A minibinder for a Sourvirus helix-turn-helix protein

A proline set in a strand, with a valine two places away on either side, marks this site on a helix-turn-helix DNA binding domain protein from an unclassified Sourvirus. The binder is a miniprotein of 76 residues. All structures and outcomes here come from computation rather than measurement.

Target sequence: MTRQSYVEGQGELLRARRNYMGLDPVDLAELLGFNADSGAQHVKKIERNQKDCPEAVFTRVAELTRAFDVIVDDLIEDWETNGAPEVMPIVRGCDPLYRAAAGRAAVEYGNITPIIVGGDQPQTARKAG

Starting binder: PSEREVYELVARLNVEAHPHGVEFIFKDGHVLIINMETGKILMMFHAGPMGIEELEQALRETLPVVIEREEAKRRQ

Folding the sequences together gives this model.
Amino acid sequence: MTRQSYVEGQGELLRARRNYMGLDPVDLAELLGFNADSGAQHVKKIERNQKDCPEAVFTRVAELTRAFDVIVDDLIEDWETNGAPEVMPIVRGCDPLYRAAAGRAAVEYGNITPIIVGGDQPQTARKAG
Amino acid sequence: PSEREVYELVARLNVEAHPHGVEFIFKDGHVLIINMETGKILMMFHAGPMGIEELEQALRETLPVVIEREEAKRRQ
């Protein structure tokens, strides 16, 4: 019962954190474990203060922001220490947090060419194959 | 994927890569492509929790891009 407390009026901060990480609402919903059918809409309602944010969700987004920063910093440190690649593949549909952090790191480091892999055509038919 | 699966995949890919002077290396959760002559890192990819089939697809899509870029440098 006491496990479900809520935070009021913090939707703008939640949106700011999502935008900082470069995630769209679908990505954040996935990272939070929300229902695939309605999760993005749920994120948007919380961000617009149309629903209160569960405290656990609010805390989790703060944790995701810190994890994002760690991934970015680790990539840049690794490249500075061991050499940076010329090409960085990013898998279509991979973990959204890693994808966003990798893109941020490549932009900050410079001279790294990201490429999208994991499909070369409109893709819904490939899963049926 | 397991480390064993990734090592085996890298070995298979290197049959194709080595004639072009590039080599896949798996190290510390990352798959690299290096230039075998210079040691320069041409590609770096975090293997992560993806399935081995998804990893193979990503690497096979990437290899021709790296090869073409390296061949273009040689024409300079």

At the outset, the binder's third strand pairs with the backbone of target Val87 and covers target Pro89, while its second helix lies against target Ile115 and Val117. Each mutant alters the parent, meaning the best binder so far.

1. With phenylalanine 45 to leucine, in the third strand, predicted binding comes out far stronger than for the parent. Both side chains rest on target Pro89 and Val91, but the pose shifts: binder Ile41 gains a backbone hydrogen bond with target Glu86, binder Met50 reaches target Val91, and binder Glu61 stops packing against target Gly118. The smaller side chain may let the strand settle more closely. This mutant becomes the parent.

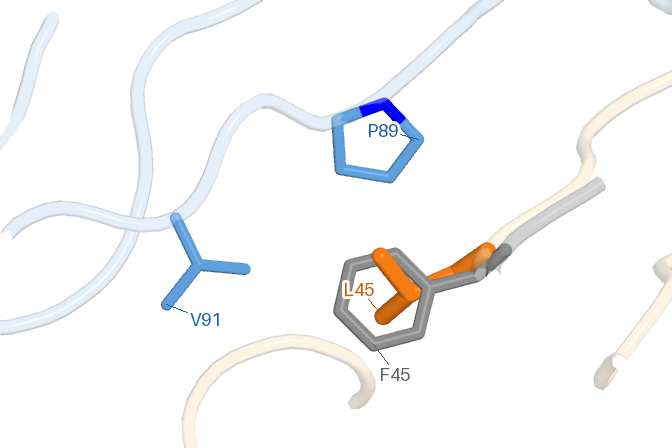
Phenylalanine 45 (gray, old) to leucine (orange, new), with target Pro89 and Val91 in blue. These views use one predicted model apiece and draw its polar contacts as dashes; the text follows the consensus of the predictions, so the two can differ.

2. Methionine 43 to glutamate in the third strand, with arginine 69 to glutamate in the second helix, gives far lower predicted affinity. The original residues lie against target Pro89 and Val87, respectively, whereas the mutant cannot be placed reliably. Carboxylates probably suit this nonpolar patch poorly, although the two effects cannot be separated.

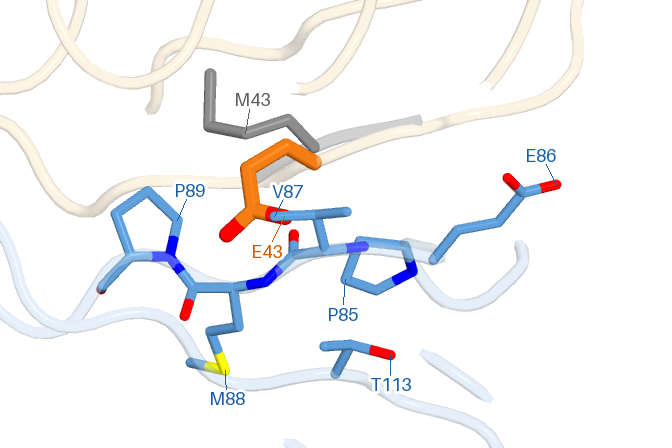
Methionine 43 to glutamate, superimposed on the parent's pose, near target Val87, Met88 and Pro89.

3. For histidine 30 to lysine, in the second strand, the computed verdict is improved binding. Histidine only grazes target Tyr98, while the long, positively charged lysine forms a salt bridge with target Asp78, the likely source of the gain. Binder Pro49 also acquires a backbone hydrogen bond with target Asp95 and contact with target Tyr98, and binder Glu54 meets target Gly93. Lys30 is carried forward.

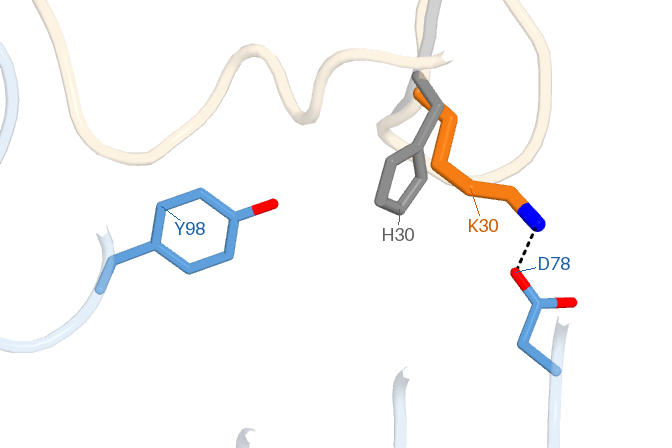
Histidine 30 to lysine, with target Asp78 and Tyr98.

4. Under glutamate 54 to tyrosine, in the second helix, modelled binding is essentially unaffected. Tyrosine keeps the contact with target Gly93 and extends to target Gln121 and Pro122. These lie toward the end of the chain, where flexibility may make added contact worth little. The parent stays.

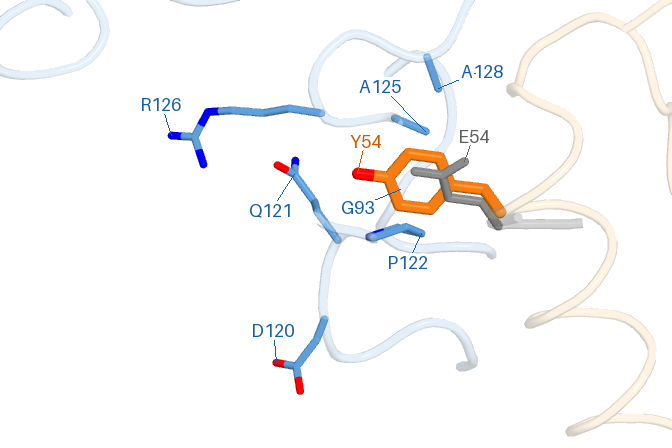
Glutamate 54 to tyrosine, with target Gly93, Gln121 and Pro122.

5. Leucine 42 to lysine in the third strand, with glutamine 57 to glutamate in the second helix, results in much poorer predicted binding. Position 42 loses its backbone hydrogen bond with target Val87 and finds no lasting partner. Position 57 trades packing against target Gly118 for a glancing touch on Gly119. The backbone bonds to target Glu86 and Asp95 also disappear, as does binder Glu54's contact with target Gly93. The strand pairing seems to loosen, but neither mutation can be blamed alone.

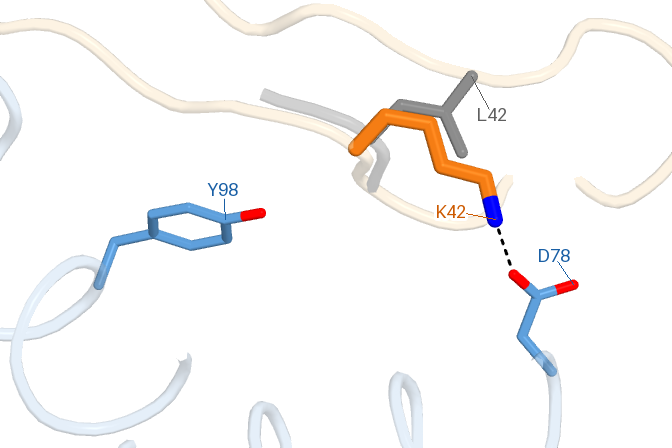
Leucine 42 to lysine, with the parent superimposed on the new pose, near target Asp78 and Tyr98.

6. With proline 49 to phenylalanine in a loop and glutamate 54 to leucine in the second helix, computed binding comes out stronger. Phe49 preserves the backbone bond with target Asp95 and the contact with target Tyr98, and now packs against Asp95 as well. Leu54 touches target Val91 and Cys94 in addition to Gly93. Fuller nonpolar coverage around this target loop plausibly helps, though the credit belongs to the pair. Both mutations enter the parent.

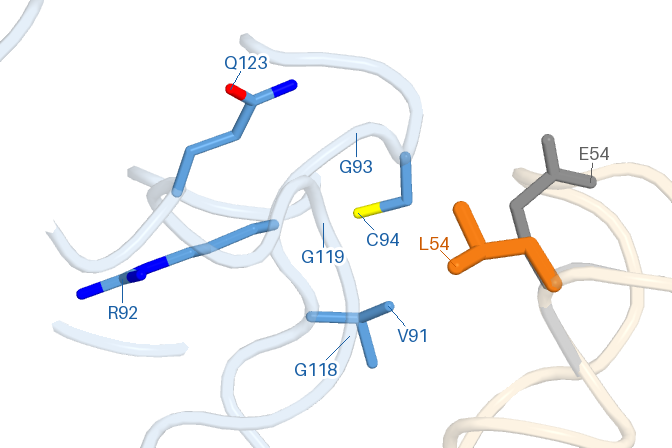
Glutamate 54 to leucine, with target Val91, Gly93 and Cys94.

7. Histidine 46 to proline, in the third strand, gives a predicted affinity similar to the parent's. Either residue leans on target Tyr98, so the imidazole appears dispensable, and the position accepts even proline's restricted backbone. His46 is retained.

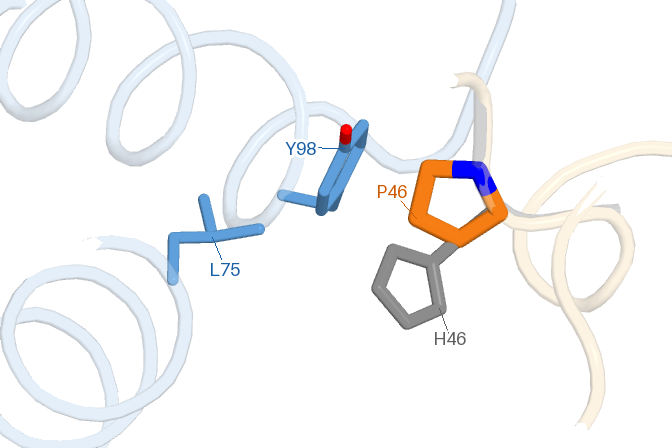
Histidine 46 to proline, with target Leu75 and Tyr98.

8. Under methionine 43 to tryptophan, in the third strand, binding is predicted to be far worse. The indole keeps methionine's contact with target Pro89 and adds target Val87, but binder Thr62 parts from target Ile115. A bulky, rigid ring may prop the helix away from the target where a flexible methionine fits.

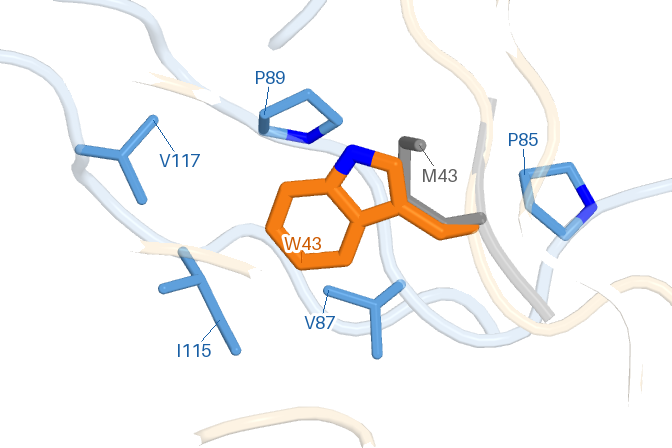
Methionine 43 to tryptophan, with target Val87, Pro89 and Ile115.

9. Phenylalanine 49 to tryptophan, in the loop after the third strand, leaves expected binding much as it was. The backbone bond with target Asp95 and the packing against Asp95 and Tyr98 persist. The larger ring also reaches target Ile71, and binder Lys40 touches target Glu86. These additions bring no evident benefit, and Phe49 stays.

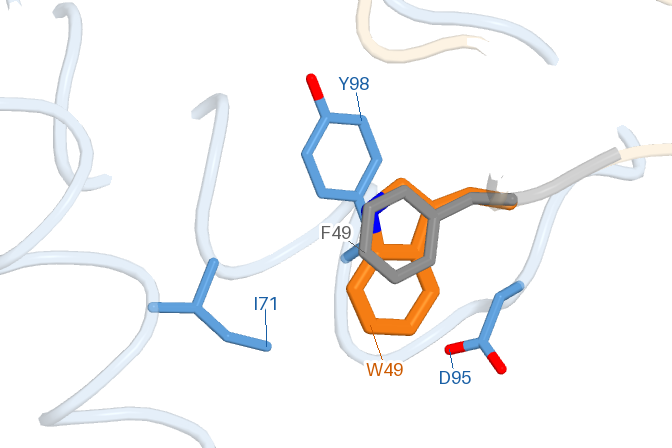
Phenylalanine 49 to tryptophan, with target Ile71, Asp95 and Tyr98.

10. The net result of isoleucine 41 to glutamine, in the loop before the third strand, is little change in predicted binding. Isoleucine lies along target Gly83, Ala84 and Pro85 and shares a backbone bond with target Glu86. Glutamine retains only the packing on Pro85, but forms a hydrogen bond to the backbone of Gly83, which may offset the losses. The parent stands.

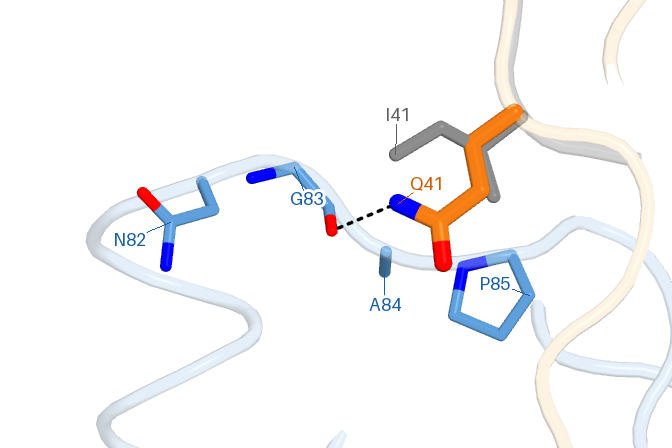
Isoleucine 41 to glutamine, with target Gly83, Ala84 and Pro85.

11. With isoleucine 41 to leucine and methionine 43 to tryptophan together, modelled binding comes out far weaker. Leu41 lets go of target Gly83 but keeps the position's other contacts. Trp43 spreads from target Pro89 onto Val87 and Ile115, and binder Thr62 again loses its contact with Ile115. A new hydrogen bond from binder His46 to target Tyr98 does not compensate. Tryptophan is the probable cause, since it carries a large penalty alone in mutant 8.

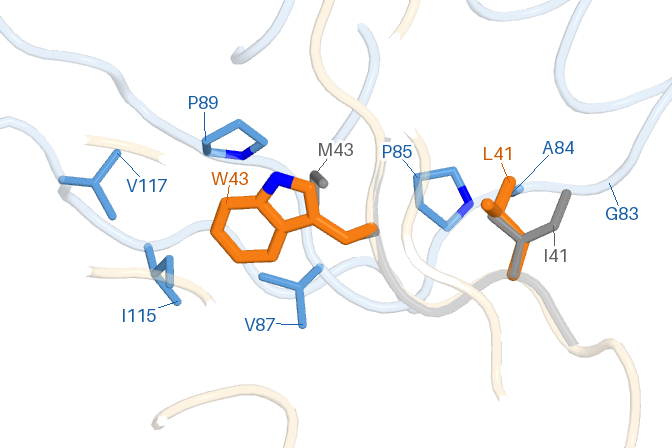
Isoleucine 41 to leucine and methionine 43 to tryptophan, with target Pro85, Val87, Pro89 and Ile115.

12. Leucine 45 to phenylalanine, which restores the starting residue in the third strand, gives lower predicted affinity. The ring touches target Tyr98 as well as Pro89 and Val91, so the contacts alone do not explain the decline. The result agrees with mutant 1 and suggests that leucine's shape fits better.

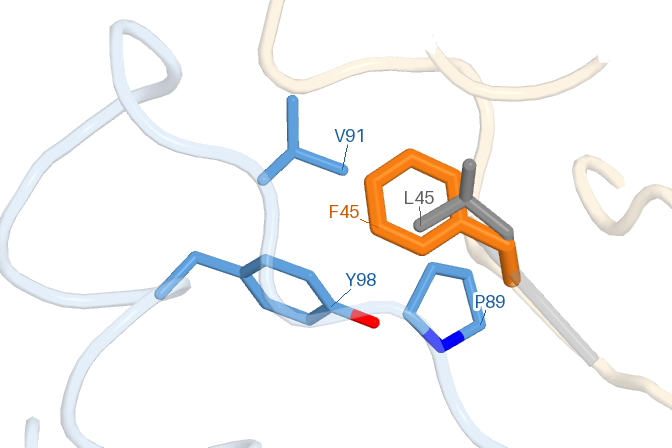
Leucine 45 to phenylalanine, with target Pro89, Val91 and Tyr98.

13. For isoleucine 67 to leucine, in the second helix, computed binding holds steady. Neither residue makes lasting contact with the target, so exchanging these isomers presumably leaves the interface alone. The mutation is not kept.

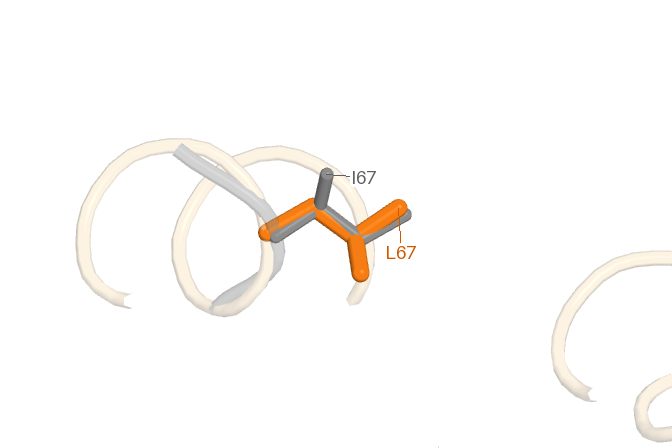
Isoleucine 67 to leucine, with no target residue near enough to draw.

14. Under isoleucine 41 to leucine alone, predicted binding is about the same. This loop residue gives up target Gly83 while holding target Ala84, Pro85 and the backbone bond with Glu86. That tolerance strengthens the case against tryptophan in mutant 11. The parent keeps Ile41.

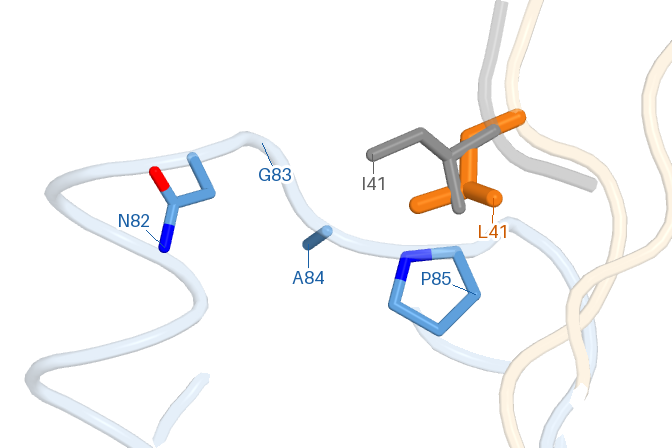
Isoleucine 41 to leucine, with target Gly83, Ala84 and Pro85.

15. Lysine 30 to arginine in the second strand, with histidine 46 to isoleucine in the third, results in much poorer expected binding. In the parent, these positions supply the salt bridge with target Asp78 and packing against target Tyr98. The mutant yields no dependable arrangement of the complex, so contacts cannot explain the loss. Arginine preserves the charge but changes its shape and reach, while isoleucine adds branching beside the backbone; either or both could be responsible.

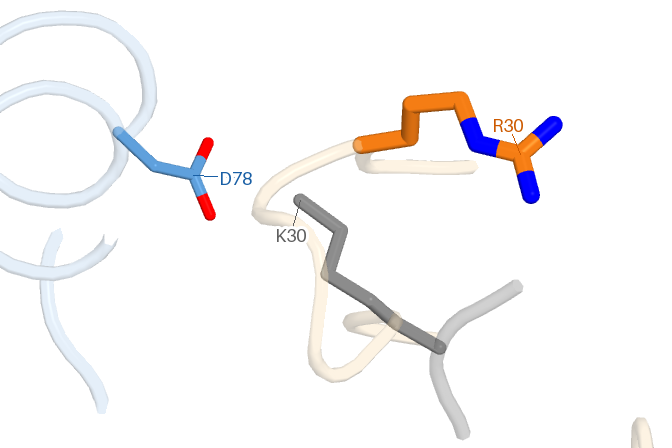
Lysine 30 to arginine, superimposed on the parent's pose, with target Asp78.

16. With threonine 62 to valine, in the second helix, modelled binding comes out about equal to the parent's. Valine, of nearly the same size, stays on target Pro89 but no longer touches target Ile115. Neither the hydroxyl nor that contact seems essential, so losing the contact in the Trp43 mutants is probably a symptom of a wider misfit. Thr62 remains.

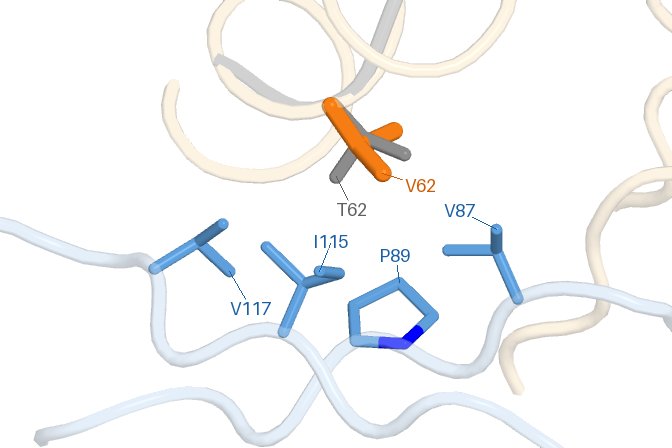
Threonine 62 to valine, with target Pro89 and Ile115.

17. Histidine 46 to valine, in the third strand, gives similar predicted affinity. Valine still rests against target Tyr98 and adds a hydrogen bond to it through its own backbone. Binder Lys30 meanwhile trades its salt bridge with target Asp78 for simple packing, and the changes may cancel. Tolerance of a branched residue here casts suspicion on arginine in mutant 15, without proving the point. The parent is unchanged.

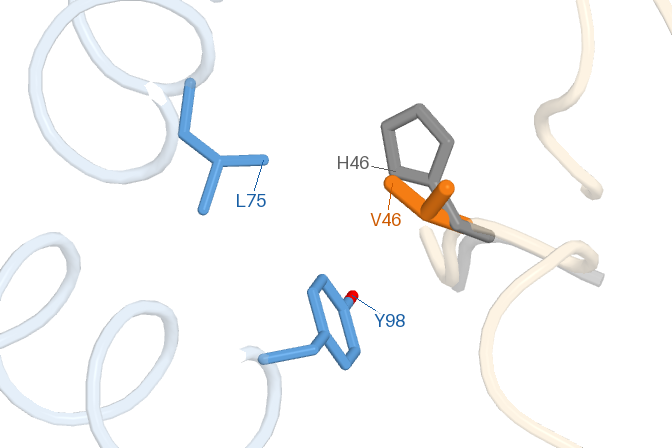
Histidine 46 to valine, with target Leu75 and Tyr98.

18. For threonine 62 to tyrosine, in the second helix, the computed verdict is greatly worsened binding. Tyrosine keeps target Ile115 but exchanges Pro89 for Val87. Binder Leu45, Leu54 and Val65 lose their contacts with target Pro89, Cys94 and Ile115, respectively. Such scattered losses suggest that the ring wedges the surfaces apart where threonine or valine fits.

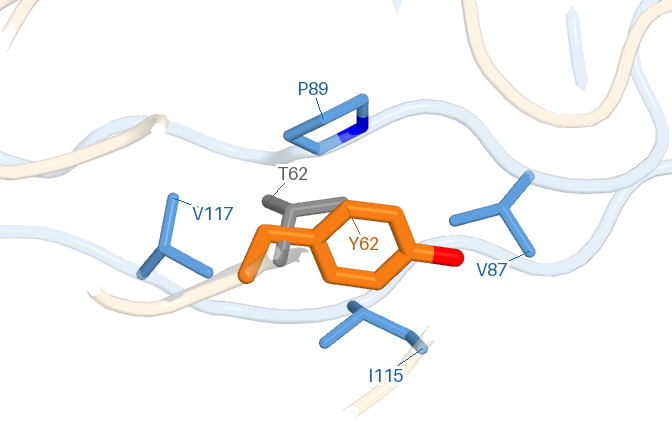
Threonine 62 to tyrosine, with target Val87, Pro89 and Ile115.

The best design overall is mutant 6, which differs from the start by Lys30, Leu45, Phe49 and Leu54. It is predicted to bind far better than the starting binder, and its interface is modelled with confidence.

Final binder: PSEREVYELVARLNVEAHPHGVEFIFKDGKVLIINMETGKILMMLHAGFMGIELLEQALRETLPVVIEREEAKRRQ

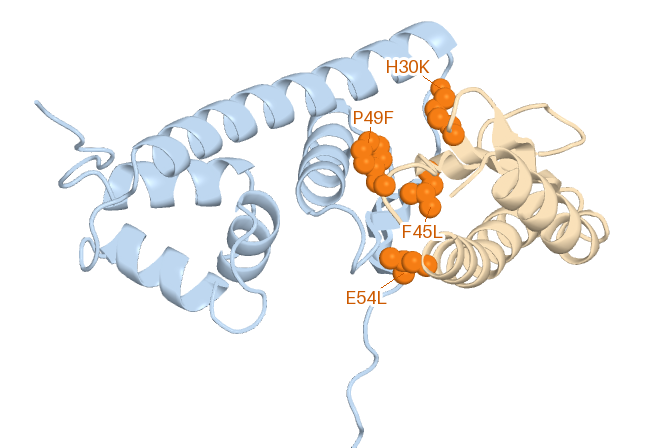
The final complex, with the target pale blue, the binder pale orange and side chains that differ from the start as orange spheres.

The predictions favor a binder whose Ile41 and Leu42 pair with the backbone of target Glu86 and Val87, and whose side chains around target Pro89 and Val91 are of moderate size: methionine at 43, leucine at 45, and threonine or valine at 62. Beyond this core, they favor lysine at 30 opposite target Asp78, and an aromatic residue at 49 combined with leucine at 54 to cover the target from Val91 to Tyr98. Binder Met44 on target Trp79 and the salt bridge from binder Lys73 to target Glu86 also belong to the interface, but go untested. Binder positions 41 and 46 accept varied side chains.

The predictions disfavor aromatic bulk at binder positions 43, 45 and 62, even where it touches more of the target. They also disfavor the double mutations that put charge at 42 or 43, and arginine at 30 combined with isoleucine at 46. Around the target's central proline, a close fit appears to count for more than a large side chain.